Client: My target is a ParB N-terminal domain-containing protein from Actinomycetes: MSQREFFQFLAYRWDVTKAQQIAATLPVHRFDPQPWFGWLNAVALNEEHISTVDLDRPIIAVRLREAEGNAMIIDGWHRIARAQREGVTALPIVVLSEDQEYQVRIFGGDKPGKHGS

My starting antibody Fv is: VH: QVQLVQSGGEVKKPGASVKVSCKASGYVLKNSIISWVRQAPGQGLEWMGWIHVLFHVTKYAQKVQGRVSMTIDTHTSTANMELRSLRSDDTAVYYCAKTRSPDILDYDYDDGYVWGQGTTVTVSS VL: DVVMTQSPLSLPVTLGQPASISCRSSQSLVRSSGNNMLSWFQQRPGQSPRRLIYKASNRASGVPDRFSGSGSGTDFTLKISRVEAEDVGVYYCMQDFQHPYTFGGGTKVEIK

Backbone model:
């Protein structure tokens, strides 16, 4: 059984496994997680997982067309939580474009849910 | 191009609540942070909190934590701030302000900081 | 909380002359990116504030080039190269490095 990873936030859902495949073809950037620490209260976290995540695995963010190209982090919230605890100021990140985001969006915004997704 | 129009001034008694609205004219409310800032008479500016328009994530200043609620009504393009259990030292002009969300790679707020006209709230017995 | 201290509190200036306003933070405002998370706002009499400068030295869109910002870490300066009558008002620095975001106490610029 394939274990596909998803991220859901509010009325949006993304296919993280597909996002990871796209991210493997994209450049890795340097990311300061501090502006996003305030968001940690808005996402579901497993406290036991925070200490075990690999900080060298790139964060995945996606640019949203309805946010005028602003981004949402869809993979790496536990890494951000660990960075907060440990005072880490730089993490690797990959950013998907608006078109790439829409490909991995399962539903949300102007994209209705798909049958069989 | 974007204008923020706030609700009219209010006079309240201690212990009451006030709801200040902030309506955006124009398109941009989806991809914005709405901040709330107040200014007591003869005093400087005090940040109260922000709300992300698309995701409704909020962050409040500790001074008002537990007394404040910030919400977005996407159908009317209106941000609302409710302050409960009013005290006389809550007398102030309340402003909403819009900025773009930080860019994930550049943290740039370069699209301008747009302010509403202000709403005077007077709390007196 | 990050304390923002401005000086002077009142700044009378002759038209056409330069003005300089200082802002000091109780801790560094530098992110690991190198950006200084410091903005300057202008509030003209009877009006809401307007952002002049972001990230310490970048002029916001539509702001005249007589306004400039400088500084890093904990010490920041707003300069007006030649004061015009429309520059009367109160100027505030603000940090958006960490919550709660905080403002300086303001500097009132007046024409002598």
């Amino acid at each position: 059984m394939s274990q596909r990873e998803f991220f859901q936030f509010l009325a949006y859902r993304w296919d993280v496994t597909k996002a990871q495949q796209i991210a493997a073809t994209l450049p890795v950037h340097r990311f300061d997680p501090q502006p996003w620490f305030g968001w940690l209260n808005a996402v579901a976290l497993n406290e036991e997982h925070i200490s075990t995540v690999d900080l060298d695995r790139p964060i995945i963010a996606v640019r949203l067309r309805e946010a005028e190209g602003n981004a949402m982090i869809i993979d790496g919230w536990h890494r951000i939580a660990r960075a907060q605890r440990e005072g880490v100021t730089a993490l690797p990140i990959v950013v998907l474009s608006e078109d790439q985001e829409y490909q991995v969006r399962i539903f949300g915004g102007d994209k209705p849910g798909k049958h069989g997704s | 191009q974007v204008q923020l129009v706030q609700s009219g001034g209010e006079v309240k008694k201690p212990g009451a609540s006030v709801k200040v609205s902030c309506k955006a004219s124009g398109y941009v409310l989806k991809n914005s942070i709405i901040s709330w800032v107040r200014q007591a008479p003869g005093q400087g500016l005090e940040w109260m909190g922000w709300i992300h328009v698309l995701f409704h994530v909020t962050k409040y200043a500790q001074k008002v934590q537990g007394r404040v609620s910030m919400t977005i009504d996407t159908h009317t393009s209106t941000a609302n701030m409710e302050l409960r259990s009013l005290r006389s030292d809550d007398t102030a002009v309340y402003y909403c302000a819009k900025t773009r969300s930080p860019d994930i790679l550049d943290y740039d707020y370069d699209d301008g900081y747009v302010w509403g006209q202000g709403t005077t709230v007077t709390v007196s017995s | 909380d990050v304390v923002m201290t401005q000086s002077p509190l009142s700044l009378p200036v002759t038209l056409g002359q330069p003005a300089s306003i200082s802002c000091r933070s109780s801790q560094s405002l530098v992110r690991s990116s190198g950006n200084n998370m410091l903005s300057w706002f202008q509030q003209r009499p009877g009006q809401s504030p307007r952002r002049l400068i972001y990230k310490a030295s970048n002029r916001a869109s539509g702001v005249p080039d007589r306004f400039s910002g400088s500084g890093s870490g904990t010490d920041f300066t707003l300069k007006i190269s030649r004061v015009e009558a429309e520059d009367v008002g109160v100027y505030y620095c603000m940090q958006d490095f960490q919550h709660p975001y905080t403002f300086g106490g303001g500097t009132k610029v007046e024409i002598k």

Where do they meet?

Consultant: The structures and binding changes here are all computed, not measured. H: and L: mark the antibody's heavy and light chains, each numbered sequentially; target residues have no prefix.

In CDR-H2, H:F55 lies against F9, L10, W39, L64 and M72. In CDR-H3, H:I104 occupies another hydrophobic patch around F31, W36 and I73, while H:D103 forms a salt bridge with R63. The light chain meets the stretch around D32 and P35.

Client: What happens to affinity with H:Y27L+H:N31R+H:S101T?

Consultant: Predicted affinity falls. In CDR-H1, H:L27 loses a glancing contact with E68, and H:R31 leans on E68 where asparagine met N70. H:T101, like serine, only grazes N70. No single mutation can be blamed. The starting design remains the parent, meaning the best so far.

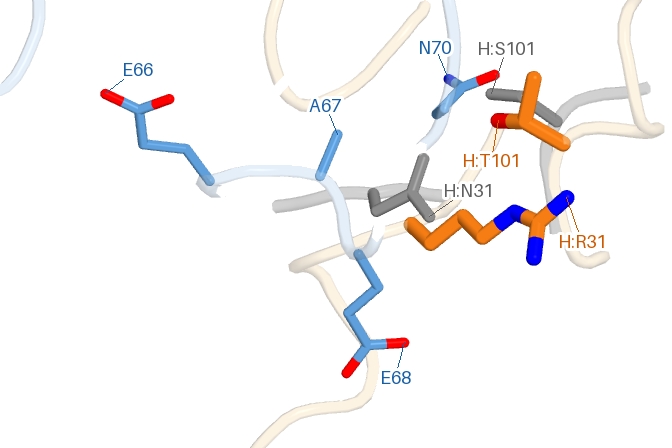
H:N31R and H:S101T near E68 and N70, with old side chains gray, new ones orange and target residues blue. The close-ups each come from a single predicted structure, whose polar contacts are dashed; the description keeps to bonds found in a majority of the models.

Client: After H:F55N, does the antibody bind more or less avidly?

Consultant: Far less avidly, the prediction suggests. The mutant cannot be placed reliably on the target, so its contacts are unknown. A small polar amide probably cannot replace the ring covering the hydrophobic patch around W39.

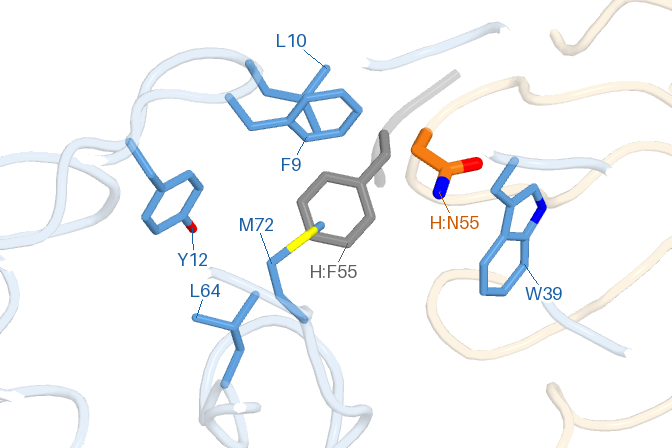
H:F55N with F9, L10, W39, L64 and M72.

Client: Is H:Y107D expected to enhance or reduce affinity?

Consultant: It is expected to enhance it greatly, and this mutant becomes the parent. The CDR-H3 tyrosine rests on D32 and P35, whereas aspartate has no lasting target contact. L:F97 gains a backbone hydrogen bond to Q34, and L:S32 loses one to R30. Removing the ring may let the light chain settle differently, but the contacts don't explain so large a gain.

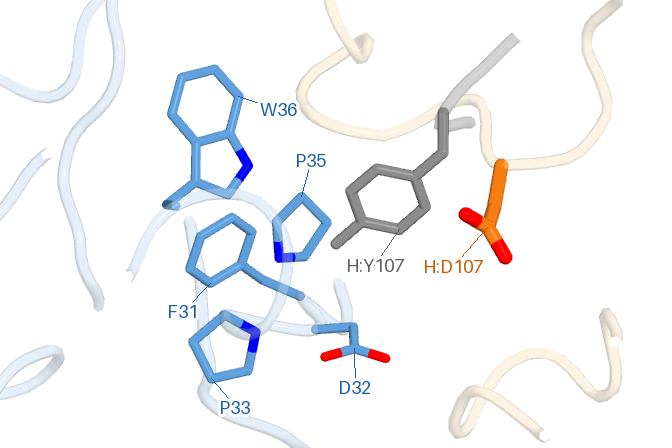
H:Y107D beside D32 and P35.

Client: Would you call H:S101D beneficial, detrimental or neutral?

Consultant: Strongly detrimental, as modelled. In this parent, the CDR-H3 serine hydrogen-bonds to N70. Aspartate makes a backbone hydrogen bond there, but H:P102 loses P35, H:I104 loses A61 and H:L54 loses A67. A charge near the hydrophobic surface may unsettle the surrounding fit.

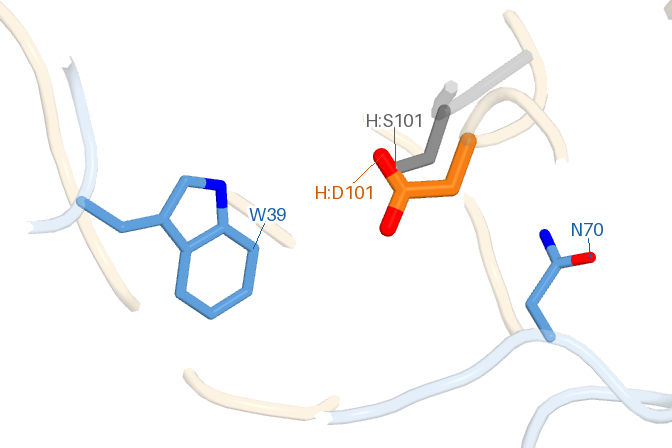
H:S101D with W39 and N70.

Client: What does H:L54G do to affinity?

Consultant: Computed affinity falls sharply. This CDR-H2 leucine rests against E66 and A67, while glycine holds neither. Neighbouring H:F55 also trades F9 for A67. Lost packing and a more flexible loop could both contribute.

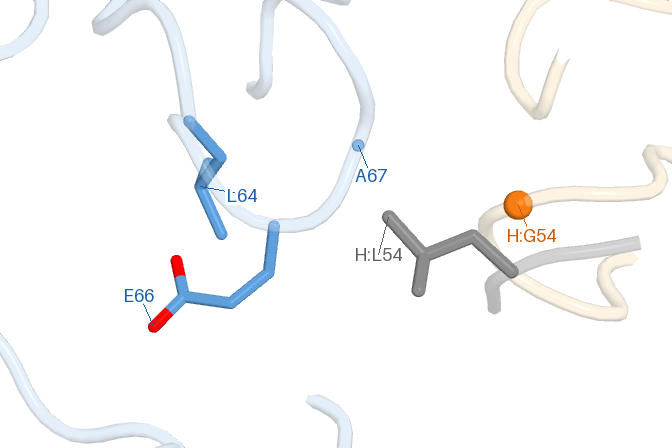
H:L54G near L64, E66 and A67.

Client: And with H:L54Y, is binding more or less avid?

Consultant: More avid, by prediction, so this is the new parent. Tyrosine keeps E66 and A67 and reaches Y12, adding both packing and a hydrogen bond. H:K30 also picks up E68. A ring with a polar tip seems well suited to this partly polar edge.

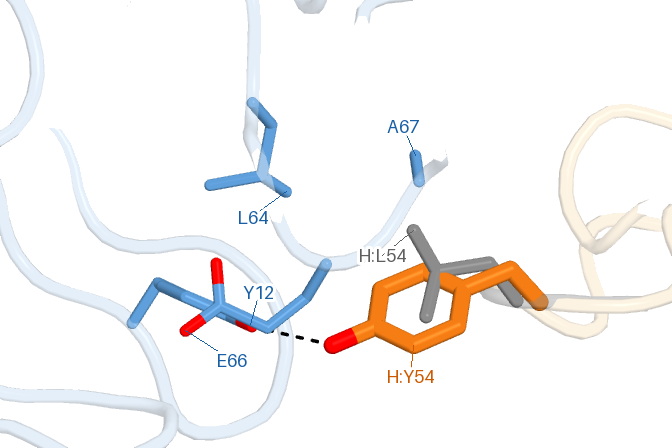
H:L54Y with Y12, E66 and A67.

Client: Should I expect H:Y27H+H:F55Y+H:K59R to enhance or reduce affinity?

Consultant: Expect a reduction. H:H27 gives up the hydrogen bond and packing that tyrosine now makes with E68. In CDR-H2, H:R59 only skims F37 and G38, where lysine sits against G38. H:Y55 keeps the phenylalanine's partners, though its hydroxyl may be costly to bury. The individual effects can't be separated.

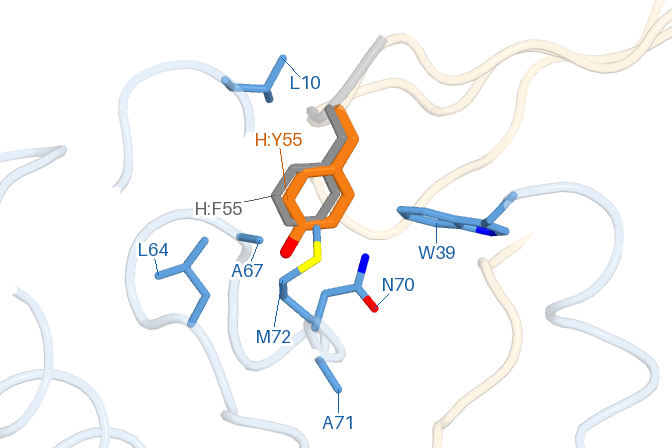
H:F55Y among L10, W39, L64, A67 and M72.

Client: Which label fits H:Y54D: beneficial, detrimental or neutral?

Consultant: Detrimental, in the prediction. Aspartate keeps A67 but loses Y12 and E66, and the hydrogen bonds from H:Y27 and H:K30 to E68 disappear. It is probably too short to reach Y12, and its charge may be unwelcome beside E66 and E68.

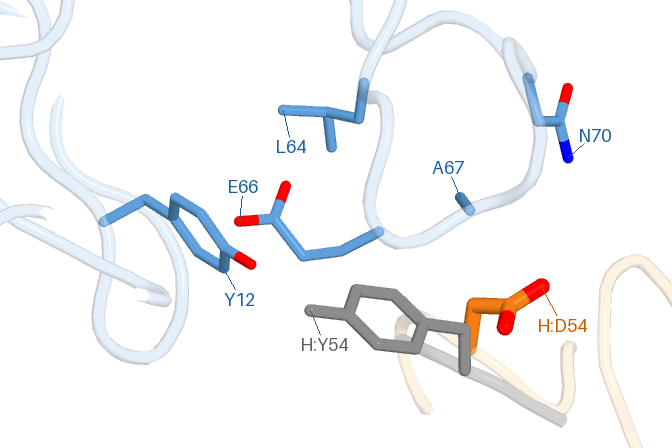
H:Y54D near Y12, E66 and A67.

Client: How does affinity respond to H:L105P?

Consultant: It is predicted to fall. This CDR-H3 leucine touches H29 and V95 on the target; proline retains only H29. Next door, H:I104 loses A61 and I73, suggesting that proline's constrained backbone shifts the loop. New polar contacts, including a salt bridge from L:R31 to D32, apparently don't compensate.

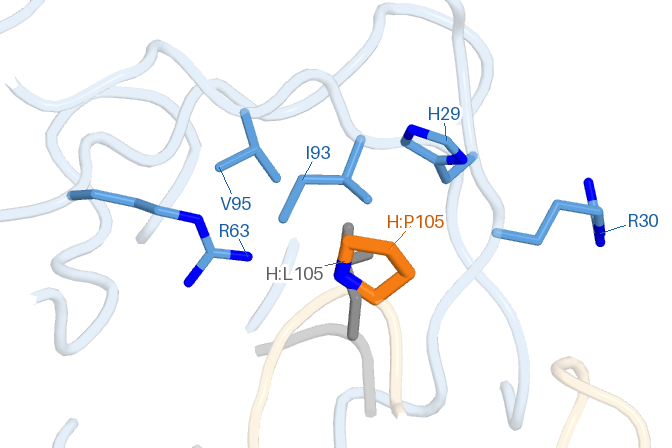
H:L105P with target residues H29 and V95.

Client: Does H:L29S+H:Y54H+L:N36S bind more or less avidly?

Consultant: Apparently neither; modelled binding is about unchanged, and the parent stays. H:H54 preserves the hydrogen bond to Y12 and the contacts with E66 and A67, but not the packing against Y12. In CDR-H1, H:S29 hydrogen-bonds to E68, which leucine only brushes. Neither L:N36 nor L:S36 steadily engages the target. Small gains and losses may cancel.

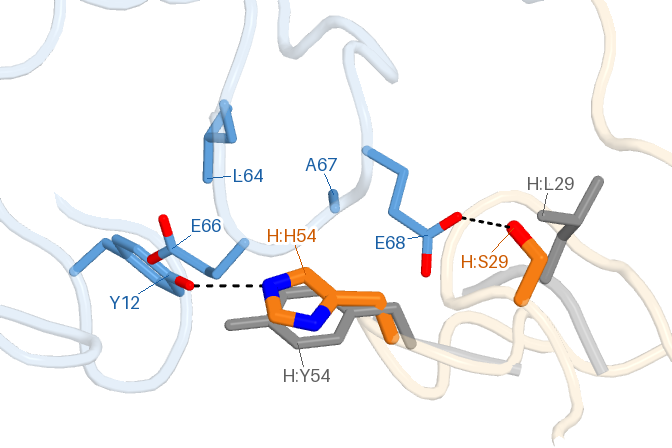
H:Y54H and H:L29S with Y12, E66, A67 and E68.

Client: Is H:L29S+H:I33K+H:S101Q expected to be enhancing or reducing?

Consultant: Expected to be enhancing, and all three mutations pass into the parent. Where H:S101 only grazes N70, glutamine hydrogen-bonds to W39 and the P35 backbone and lies against W39. Heavy position 29 just brushes E68 either way, and heavy position 33 has no persistent contact before or after. The longer, neutral amide is the likeliest contributor, though this mutant doesn't isolate it.

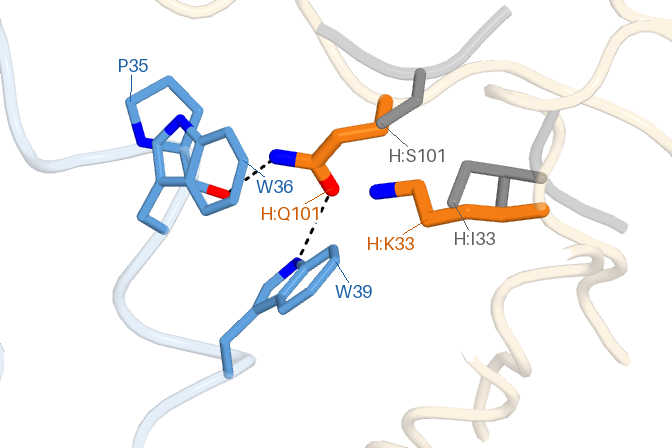
H:S101Q and H:I33K with P35, W36 and W39.

Client: Is L:S32I beneficial, detrimental or neutral?

Consultant: Neutral, as computed, so serine stays. In CDR-L1 it touches and hydrogen-bonds to D32. Isoleucine gives up those bonds but spreads across R30, D32 and T89, seemingly an even exchange.

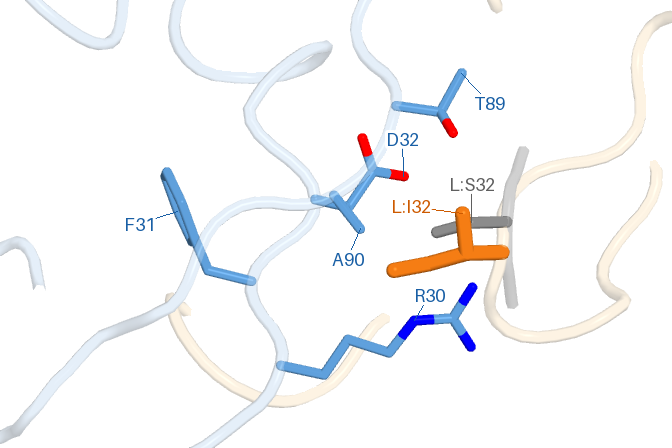
L:S32I beside R30, D32 and T89.

Client: What happens to affinity with H:Q101F?

Consultant: Modelled affinity falls. Phenylalanine lies against P35, W36 and W39 but cannot make glutamine's hydrogen bonds. L:S32 also loses a hydrogen bond to D32, although L:R31 gains a salt bridge there. Despite the nearby tryptophans, this position seems to prefer neutral hydrogen bonding to aromatic bulk.

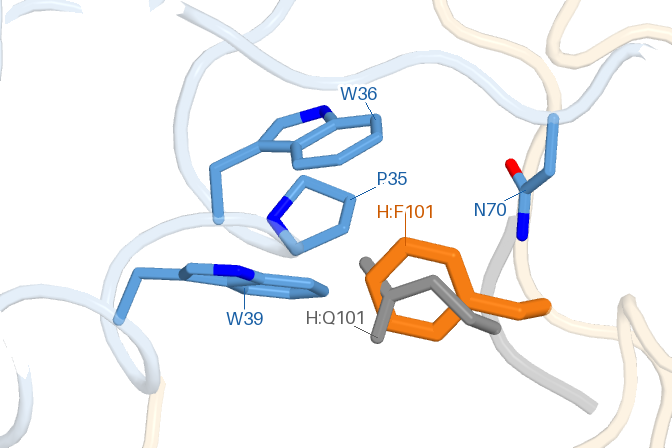
H:Q101F with P35, W36 and W39.

Client: After H:D103T, is binding more or less avid?

Consultant: Less avid, the prediction suggests. The salt bridge to R63 disappears, and threonine makes only faint contact with N70. The negative charge probably helps here because it has a positive partner.

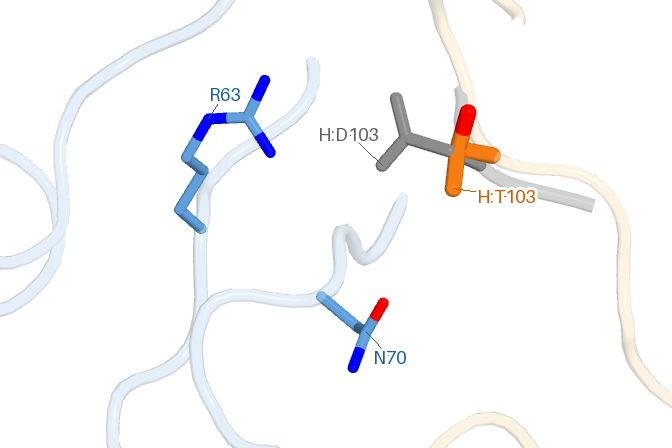
H:D103T near R63 and N70.

Client: Which design comes out best overall?

Consultant: The one carrying H:L29S+H:I33K+H:L54Y+H:S101Q+H:Y107D. It is predicted to bind far better than the start, with a confidently modelled interface.

Its sequence is: VH: QVQLVQSGGEVKKPGASVKVSCKASGYVSKNSKISWVRQAPGQGLEWMGWIHVYFHVTKYAQKVQGRVSMTIDTHTSTANMELRSLRSDDTAVYYCAKTRQPDILDDDYDDGYVWGQGTTVTVSS VL: DVVMTQSPLSLPVTLGQPASISCRSSQSLVRSSGNNMLSWFQQRPGQSPRRLIYKASNRASGVPDRFSGSGSGTDFTLKISRVEAEDVGVYYCMQDFQHPYTFGGGTKVEIK

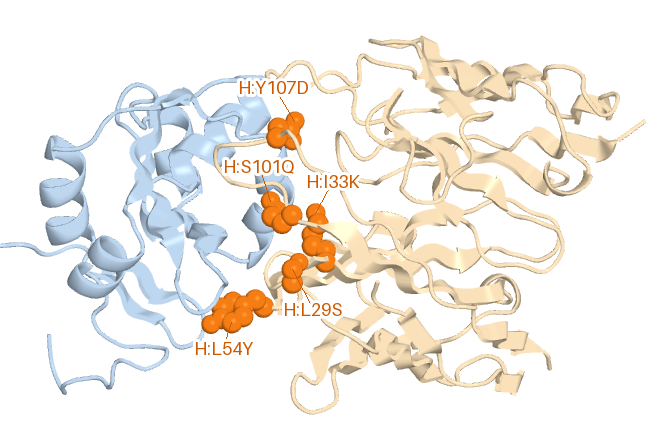
The whole final complex, with the target pale blue, the antibody pale orange and side chains that differ from the start as orange spheres.

Client: So what does this target want from a binder?

Consultant: The predictions favor hydrophobic side chains on two patches: H:F55 by W39, and H:I104 with H:L105 around F31, I73 and V95, though the case for H:I104 rests on contacts alone. Around these, they favor a hydrogen-bonding ring at H:54, an acid at H:103 facing R63, and probably a long neutral amide at H:101. Aspartate is much preferred to tyrosine at H:107, while L:32 accepts serine or isoleucine.

They argue against a small polar residue at H:55, glycine or aspartate at H:54, aspartate or phenylalanine at H:101, proline at H:105, and giving up the salt bridge to R63.